The target was a transposase IS200-like domain-containing protein from Planctomycetota.

Target sequence: MRLQDDPIAFFLTWTCYGTWMPGDDRGWTKWHCGDQVPQPRLADWCRDKMVDSAVLLLPEQRTMIESVVREHCEKRCWCLHAVNCRTNHCHVVVTAPNYDGEQVRDQLKSWGKRRMKERERQLGVAEECVRDRWWTRKGSVRYLFDEDSLSAATTYASEAQDVGGSSANSL

Starting minibinder: SRREFLEMLSEFSEEQRERLLELLERLDPDARERFERAFMENARQFGGVSELMKEDIFDSMYNFLEDLVEDLERQ

Modelled complex:
């Protein structure tokens, strides 16, 4: 198991609560699919059981999440190779010696959540209405062991990942 | 169908497939069918995507389903 060299970087992914990839061109992913006939019983049923509504990030929020990632990596002296926050997910490629990839992912998610809640307070949202669930509980960590995989992950994270109708975002 | 759903899972590793099916068994049959239908509607985009994209799709779907199952079980 631990007979390999240490990873040279982590490829981290997490998604917004209530969504999965790929996103749509408005940044909205729901569990009723692209079928024009929605699945009302499933949608209503999920809404009744979910703690909060699904999170879709506005362009300003995406920029703020990317800034949080850059700031935290700078503070920790972690080498950030790429960060890209889309409407419903975030990718990070980072070198963080002496940390587990899960620790790095969870710190970044935590600071992202904190910034989003702080922004809502700054906009005048009453404390009891400030959203608590921003992300899915987990995410993914991929360990990168060579320059080819690091380069591939960095390229992937830096490019748009929208498939189908989710390609409308531009600067 | 269930057959189409299982065929789409062939794009994933055996371990990934087993994890997903195990998690789906924790849903009641109606919820399971609804999830499988939603999956099939999204999965028509698997062809021609990179291995990293396929892994992202699986991980995000699995994590969503895990959140859903846990929320339902807390009822």
């Amino acid at each position: 198991m631990r007979l390999q060299d240490d990873p040279i970087a982590f490829f981290l992914t997490w998604t917004c609560y209530g969504t999965w990839m790929p996103g749509d061109d408005r940044g909205w992913t729901k569990w009723h699919c692209g079928d024009q006939v929605p699945q009302p019983r499933l949608a209503d049923w999920c809404r009744d059981k979910m703690v909060d509504s699904a999170v879709l990030l506005l362009p300003e929020q995406r920029t703020m999440i990317e800034s949080v990632v850059r700031e935290h990596c700078e503070k920790r002296c972690w080498c950030l190779h790429a960060v890209n926050c889309r409407t419903n997910h975030c990718h990070v490629v980072v070198t963080a010696p002496n940390y587990d990839g899960e620790q790095v992912r969870d710190q970044l998610k935590s600071w992202g959540k904190r910034r989003m809640k702080e922004r809502e307070r700054q906009l005048g949202v009453a404390e009891e209405c400030v959203r608590d669930r921003w992300w899915t509980r987990k995410g993914s960590v991929r360990y990168l062991f060579d320059e080819d995989s690091l380069s591939a992950a960095t390229t992937y994270a830096s490019e748009a990942q929208d498939v189908g109708g989710s390609s409308a975002n531009s600067l | 169908s269930r057959r189409e759903f299982l065929e789409m899972l062939s794009e994933f590793s055996e371990e990934q497939r087993e994890r997903l099916l195990e998690l789906l068994e924790r849903l009641d049959p109606d919820a399971r069918e609804r999830f499988e239908r939603a999956f099939m509607e999204n999965a028509r985009q698997f062809g021609g995507v990179s291995e990293l994209m396929k892994e992202d799709i699986f991980d995000s779907m699995y994590n969503f389903l895990e959140d859903l199952v846990e929320d339902l079980e807390r009822q």

All structures and binding effects described here came from computation, not measurement.

The first variant was p.Phe39Asn/p.Glu55Ile/p.Glu66Leu/p.Asp67Val. Binder Phe39 had grazed target Trp20, while the acids on binder helix 4 had formed salt bridges: Glu55 with target Arg142, Glu66 with Lys138, and Asp67 with Arg133 and Arg137. The prediction flagged a large affinity loss, and no reliable complex emerged. Stripping so much negative charge from opposite a basic surface was a plausible cause.

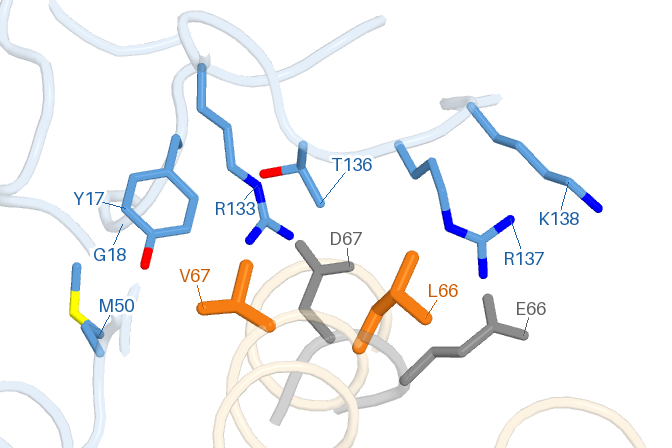
Mutations p.Asp67Val/p.Glu66Leu near target Arg133, Arg137 and Lys138, with old side chains gray, new ones orange and target residues blue. Each close-up shows one of several predicted models, with close polar atoms joined by dashes; the description keeps to bonds found in a majority of the models.

In p.Arg37Gln/p.Ile57Leu/p.Glu70Asp/p.Arg74Asp, Arg37 had lacked a steady partner and Ile57 had brushed target Met21 and Pro22. Glu70 had paired with target Arg137, whose like charge lay near binder Arg74. This variant was a weaker predicted binder than the working design, still the starting sequence. Leu57 met target His32 and Asp74 paired with Arg137, but the shorter Asp70 hardly reached that arginine. The binder also shifted, losing contacts with target Met21, which may have outweighed the relieved repulsion.

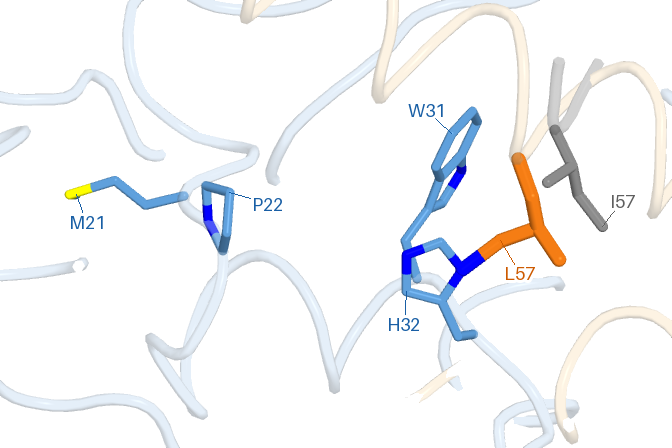
Mutation p.Ile57Leu near target Met21, Pro22 and His32.

Next came p.Asn42Arg/p.Gln45Arg/p.Asn63Leu/p.Leu68Phe. Asn42 had rested on target Trp20, Asn63 had hydrogen-bonded to the target's Gly139 backbone, Leu68 had skimmed target Cys46, and Gln45 had no regular contact. Upon mutation, the complex was predicted to form less readily. Phe68 lay against target Trp45, Cys46, Lys49 and Met50, and Leu63 against Lys138 and Gly139, but the new arginines found little to hold. The pose moved, and lost hydrogen bonds from binder positions 56 and 63 may have offset the added packing.

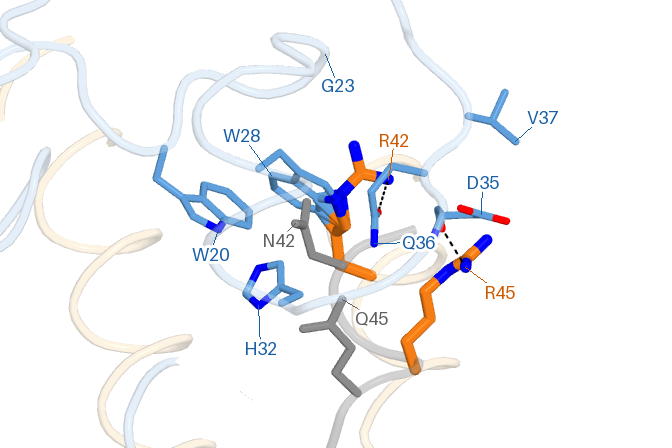
Mutations p.Asn42Arg/p.Gln45Arg near target Trp20, Gly23 and Gln36.

Variant p.Asp56Ser/p.Phe64Met/p.Leu72Tyr altered helix 4 alone. Asp56 had hydrogen-bonded to target Thr13, His91 and Tyr156, Phe64 had covered target Gly18 to Trp20, and Leu72 had leaned on target Lys49. It was expected to bind far less tightly than the working design, and it had no dependable pose. Serine probably could not replace the carboxylate's reach, nor methionine the flat ring, though neither was tested alone.

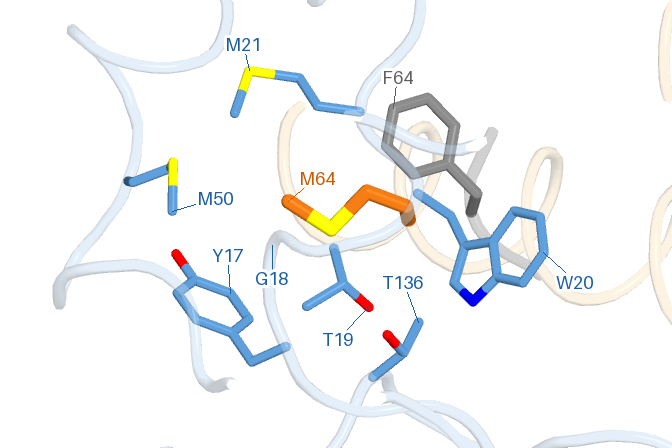
Mutation p.Phe64Met beside target Gly18, Thr19 and Trp20.

In p.Ala31Pro/p.Arg34Ala/p.Phe35Leu/p.Arg37Lys, all on helix 3, Ala31 had touched target Trp45, Arg34 had sat near the like-charged target Arg41, Phe35 had met target Trp20, and Arg37 had been free. Calculations indicated that the set was roughly neutral toward complex formation, and it was not kept. Pro31 stayed on Trp45, Leu35 moved to target Leu42, and Ala34 grazed that leucine. Contacts gained and lost as the binder shifted may have balanced.

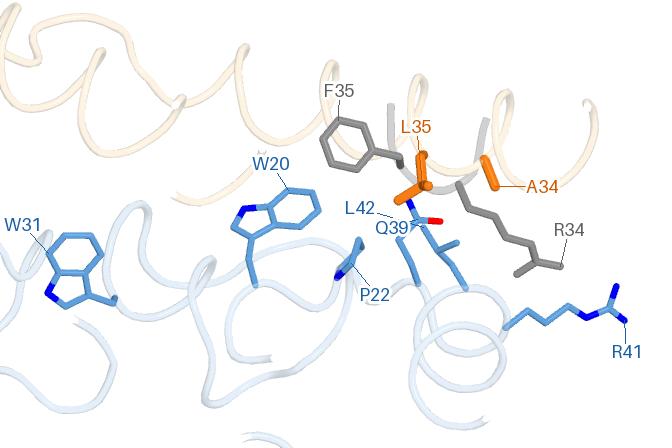
Mutations p.Phe35Leu/p.Arg34Ala near target Trp20, Arg41 and Leu42.

Variant p.Arg34His/p.Phe35Tyr/p.Asn63Arg/p.Phe64His changed the binder residues facing target Arg41, Trp20, Gly139 and the Gly18 to Trp20 loop, respectively. It was flagged for a large predicted affinity loss, with no credible placement on the target. Histidine made a hydrophobic contact more polar, and Arg63 brought positive charge toward a basic region; either could have contributed.

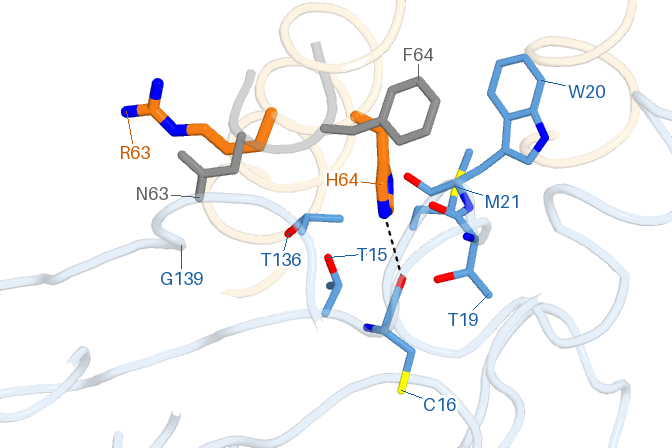
Mutations p.Phe64His/p.Asn63Arg near target Thr19, Trp20 and Gly139.

In p.Leu52Met/p.Glu55Gln/p.Met61Leu, Leu52 had contacted target Phe11 and Tyr156, Glu55 had paired with target Arg142, and Met61 had rested on target Trp20. This variant was a stronger predicted binder and became the working design. Met52 additionally reached target Ala152 and Ala153, Gln55 hydrogen-bonded to Arg142 through side chain and backbone, and Leu61 stayed on Trp20. Fuller hydrophobic packing may have helped, and the salt bridge at 55 appeared replaceable by hydrogen bonds. The pose shifted, and binder Asp56 lost its bond to target Thr13.

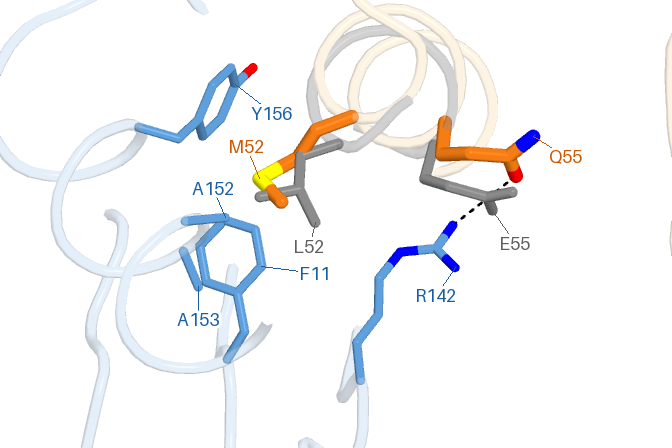
Mutations p.Leu52Met/p.Glu55Gln among target Phe11, Arg142, Ala152, Ala153 and Tyr156.

Mutation p.Asn63Phe replaced a residue that had touched target Gly139 and hydrogen-bonded to its backbone. Upon this change, the modelled complex formed more readily, and Phe63 joined the working design. The ring lay across target Thr136, Gly139 and Ser140. Glycine leaves its backbone exposed, and covering that surface with a flat ring was apparently worth more than the hydrogen bond.

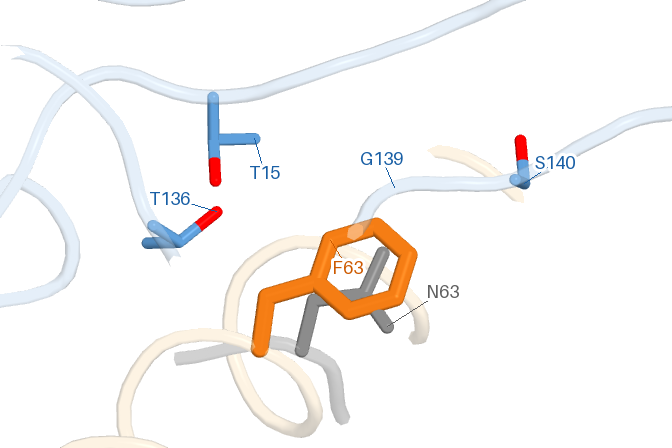
Mutation p.Asn63Phe beside target Thr136, Gly139 and Ser140.

Mutation p.Glu14Leu concerned a helix 2 residue with no lasting target contact. The variant was expected to bind about as well as the working design and was set aside. Leu14 also stayed clear of the target, which probably explained the indifference.

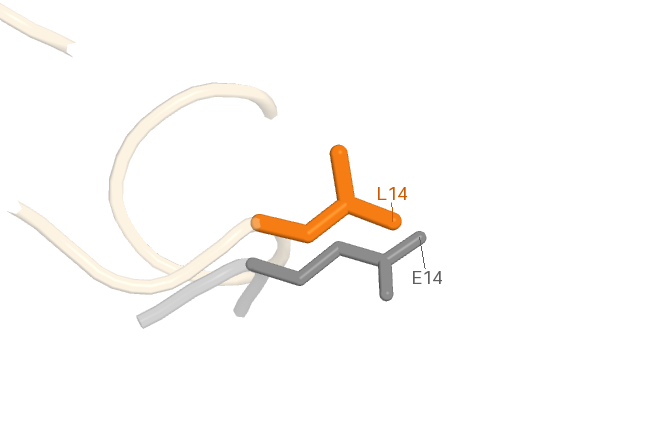
Mutation p.Glu14Leu, with no target residue near enough to draw.

In p.Phe35Ser/p.Met52Val/p.Phe63Tyr, Phe35 had by now nestled among target Trp20, Leu42, Trp45 and Cys46. Met52 had covered target Ala152, Ala153 and Tyr156, and Phe63 the surface around target Gly139. Calculations indicated that these mutations strongly disfavored complex formation. In the shifted pose, Ser35 held nothing steadily, Val52 reached only target Phe11, and Tyr63 lay on target Lys138 and Gly139. Shrinking the hydrophobic side chains was a likely cost, so the tyrosine could not be judged separately.

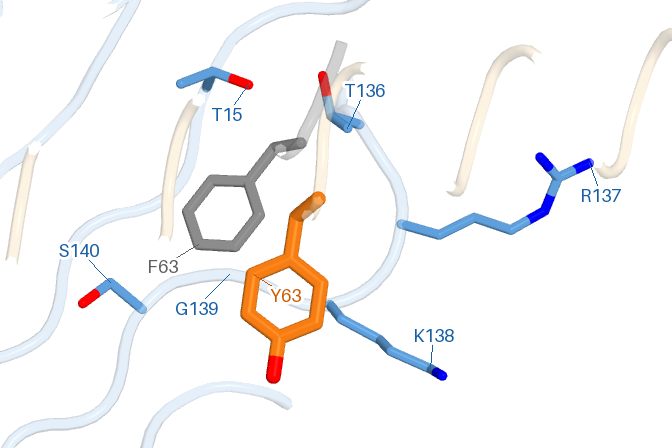
Mutation p.Phe63Tyr near target Thr136, Lys138, Gly139 and Ser140.

Mutation p.Glu18Pro changed another helix 2 residue without a regular target partner. The prediction flagged an affinity loss. Pro18 made no steady contact either, but binder Phe35 left target Trp45 and binder Phe63 left target Ser140, while other contacts appeared. Proline lacks the amide hydrogen needed within a helix, so it may have disturbed the binder's fold.

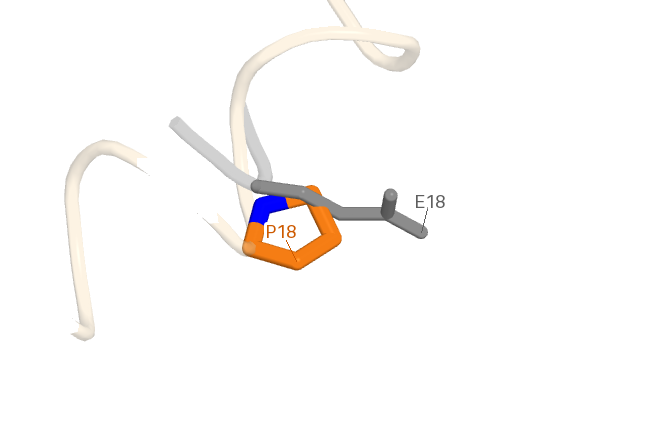
Mutation p.Glu18Pro, with no target residue within drawing range.

In p.Ala38Val/p.Asp56Glu/p.Ser60Asp/p.Phe63Gly, Ala38 had lightly touched the target around Pro22, and Ser60 around Thr15 and Trp20. Asp56 had bonded to target His91 and Tyr156, and Phe63 had covered target Gly139. This variant was a much weaker predicted binder, with no trustworthy pose. Glycine removed the favorable ring, while the longer acid at 56 and the new one at 60 may have fitted poorly.

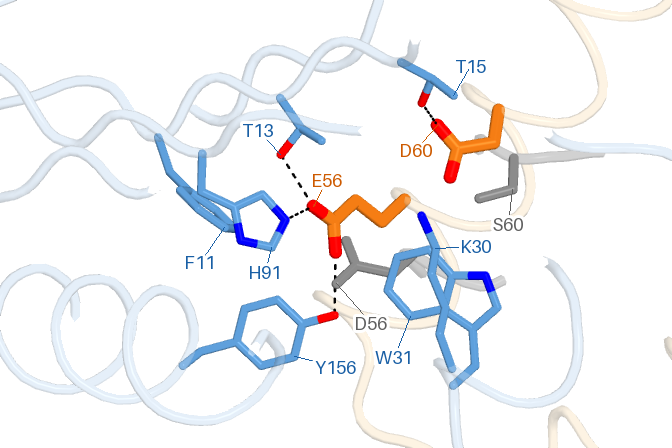
Mutations p.Asp56Glu/p.Ser60Asp near target Thr13, Thr15, His91 and Tyr156.

Variant p.Glu41Ala/p.Asp56Arg/p.Phe63Met/p.Leu68Tyr changed the same Asp56 and Phe63, together with Glu41, which had skimmed target Val37 and Gln39, and Leu68, which had contacted target Trp45 and Lys49. Upon mutation, the complex was predicted to form far less readily, and its geometry was unresolved. Putting a long cation in place of a short hydrogen-bond acceptor at 56 was one plausible reason.

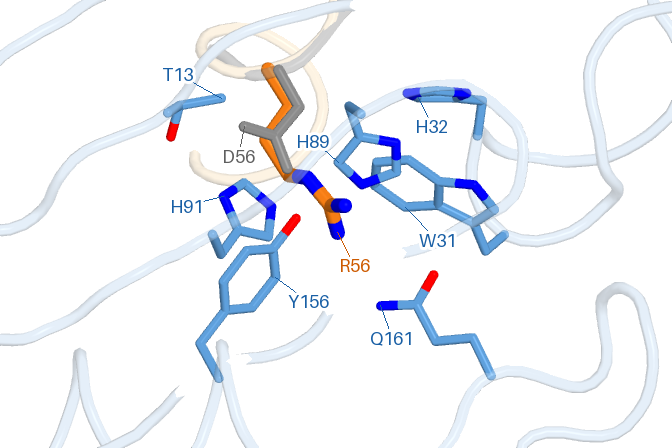
Mutation p.Asp56Arg, laid onto the earlier design's pose, near target Thr13, His91 and Tyr156.

In p.Arg17Met/p.Ser60Met/p.Glu66Phe/p.Leu68Phe, Arg17 had no stable partner and Ser60 had only brushed target Thr15, Trp20 and His32. Glu66 had paired with target Lys138, and Leu68 had met target Trp45 and Lys49. The variant was expected to bind more tightly and became the working design. Met60 reached target Thr13, Thr15, Trp20 and His89, Phe66 lay along Lys138, and Phe68 added target Cys46 and Met50. Met17 stayed clear, and binder Asp56 regained its bond to Thr13. Better filling of the interface probably helped, but no single mutation could be credited, and Phe68 had also appeared in a weaker variant.

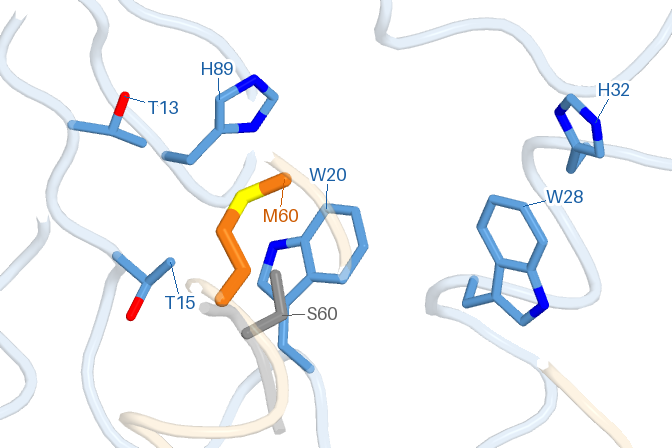
Mutation p.Ser60Met among target Thr13, Thr15, Trp20 and His89.

Mutation p.Leu20Phe enlarged a helix 2 residue that had no persistent target contact. Calculations indicated that it disfavored complex formation. Phe20 stayed off the target, and binder Asp71 lost its packing on target Val51. The contacts did not really explain the result; crowding within the binder was one possibility.

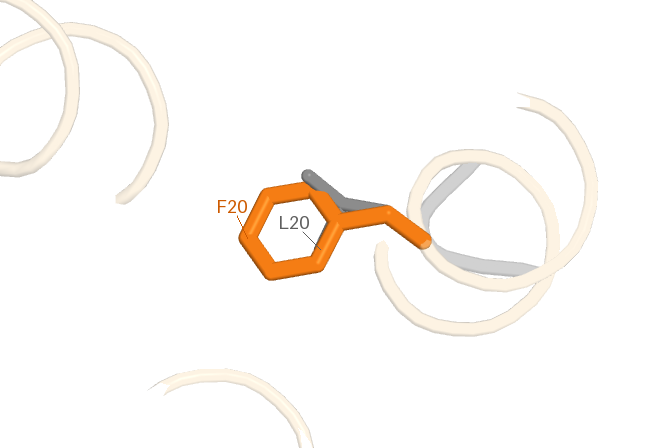
Mutation p.Leu20Phe, with no target residue close enough to show.

In p.Ala38Arg/p.Phe63Met/p.Phe68Met/p.Asp71Glu, Ala38 had touched target Pro22, Phe63 target Lys138 and Gly139, and Phe68 the target patch from Trp45 to Met50. Asp71 had paired with target Arg133 and Arg137. The set was flagged for a predicted affinity loss. Glu71 kept those salt bridges, but in a shifted pose Met68 moved to target Trp28 and Trp31, Met63 turned toward target Thr13 and Thr15, and Arg38 approached the like-charged target Arg26. Lost aromatic packing and new repulsion may both have mattered.

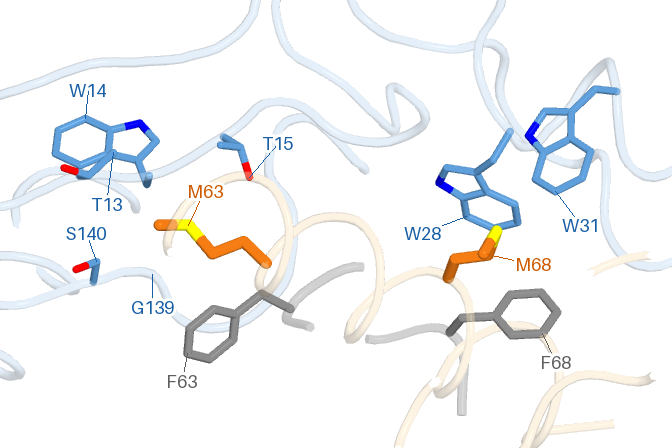
Mutations p.Phe63Met/p.Phe68Met near target Thr13, Thr15, Trp28, Trp31 and Gly139.

In p.Arg34Ile/p.Phe35Met/p.Asp56Arg/p.Phe63Leu, Arg34 had leaned on target Leu42, and Phe35 on target Pro22, Leu42 and Cys46. Asp56 had bonded to target Thr13, His91 and Tyr156, while Phe63 had covered target Lys138 and Gly139. This variant was a far weaker predicted binder and could not be placed reliably. That matched every other replacement of Asp56, although aromatic rings were removed here too.

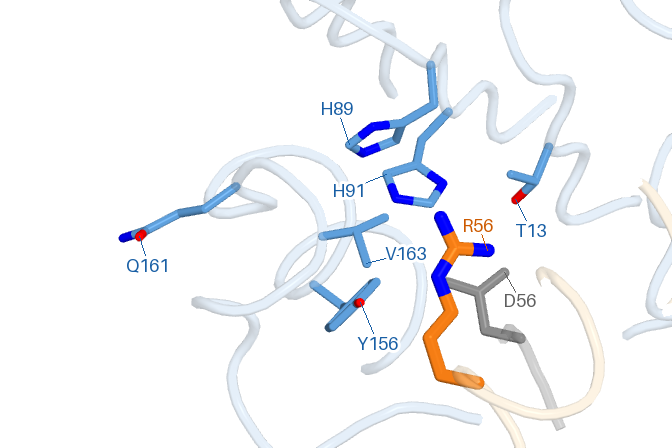
Mutation p.Asp56Arg near target Thr13, His89, His91 and Tyr156.

In p.Phe39Tyr/p.Phe46Met/p.Phe68Trp, Phe39 had rested on target Pro22, Phe46 had occupied a loop without steady target contact, and Phe68 had spanned target Trp45, Cys46, Lys49 and Met50. Upon mutation, the modelled complex formed much less readily. Tyr39 let go of the target, Trp68 contacted only target Pro22 and Trp45, and binder Phe35 lost Pro22 and Cys46. The larger rings may have pushed this hydrophobic cluster out of register.

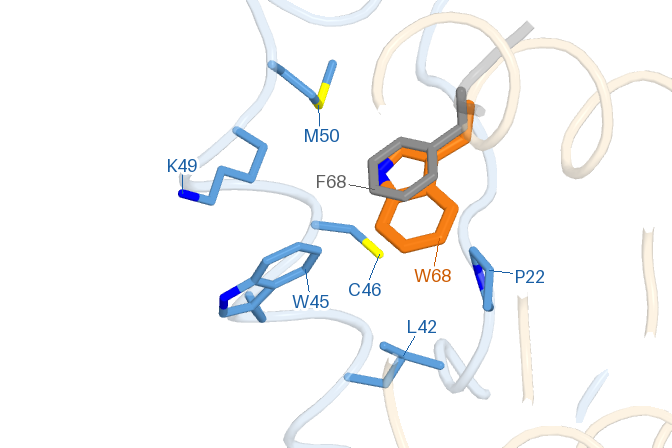
Mutation p.Phe68Trp near target Pro22, Trp45, Cys46, Lys49 and Met50.

The best design overall carried p.Arg17Met/p.Leu52Met/p.Glu55Gln/p.Ser60Met/p.Met61Leu/p.Asn63Phe/p.Glu66Phe/p.Leu68Phe. It was predicted to bind far better than the starting design, and its interface was modelled with confidence.

Final minibinder: SRREFLEMLSEFSEEQMERLLELLERLDPDARERFERAFMENARQFGGVSEMMKQDIFDMLYFFLFDFVEDLERQ

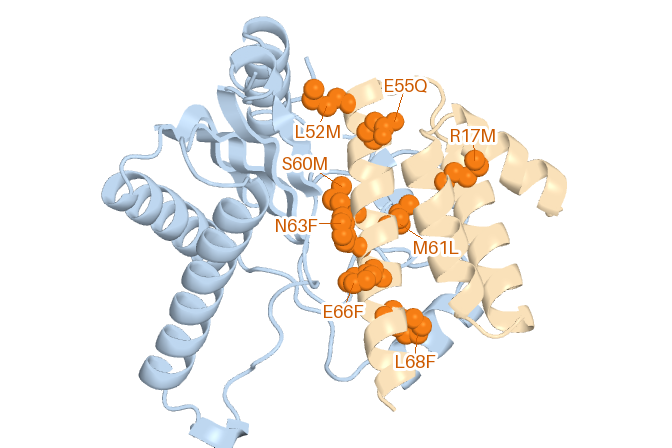
The whole final complex, with the target pale blue, the binder pale orange and side chains that differ from the start as orange spheres.

The predictions favored an interface carried mainly by binder helix 4. Its polar anchors were Asp56, facing target Thr13, His91 and Tyr156; Gln55 and Asp59, facing target Arg142; and Asp67 and Asp71, facing target Arg133 and Arg137. Around them, the models favored methionine at binder positions 52 and 60, reaching the target's Tyr156 and Thr15 surfaces, and phenylalanine at 63 over target Gly139, at 64 by target Trp20, at 66 along target Lys138 and at 68 by target Trp45. Phe35 and Phe39 on binder helix 3 added hydrophobic packing around target Pro22. Of the gains, only Phe63 was established in isolation.

The predictions argued against replacing binder Asp56 or Phe64, stripping several acids at once, shrinking the hydrophobic residues at 35 and 52 together, or exchanging Phe68 for methionine or tryptophan, though these lessons all came from combined mutations. Away from the interface, they also disfavored proline at binder position 18 and phenylalanine at 20.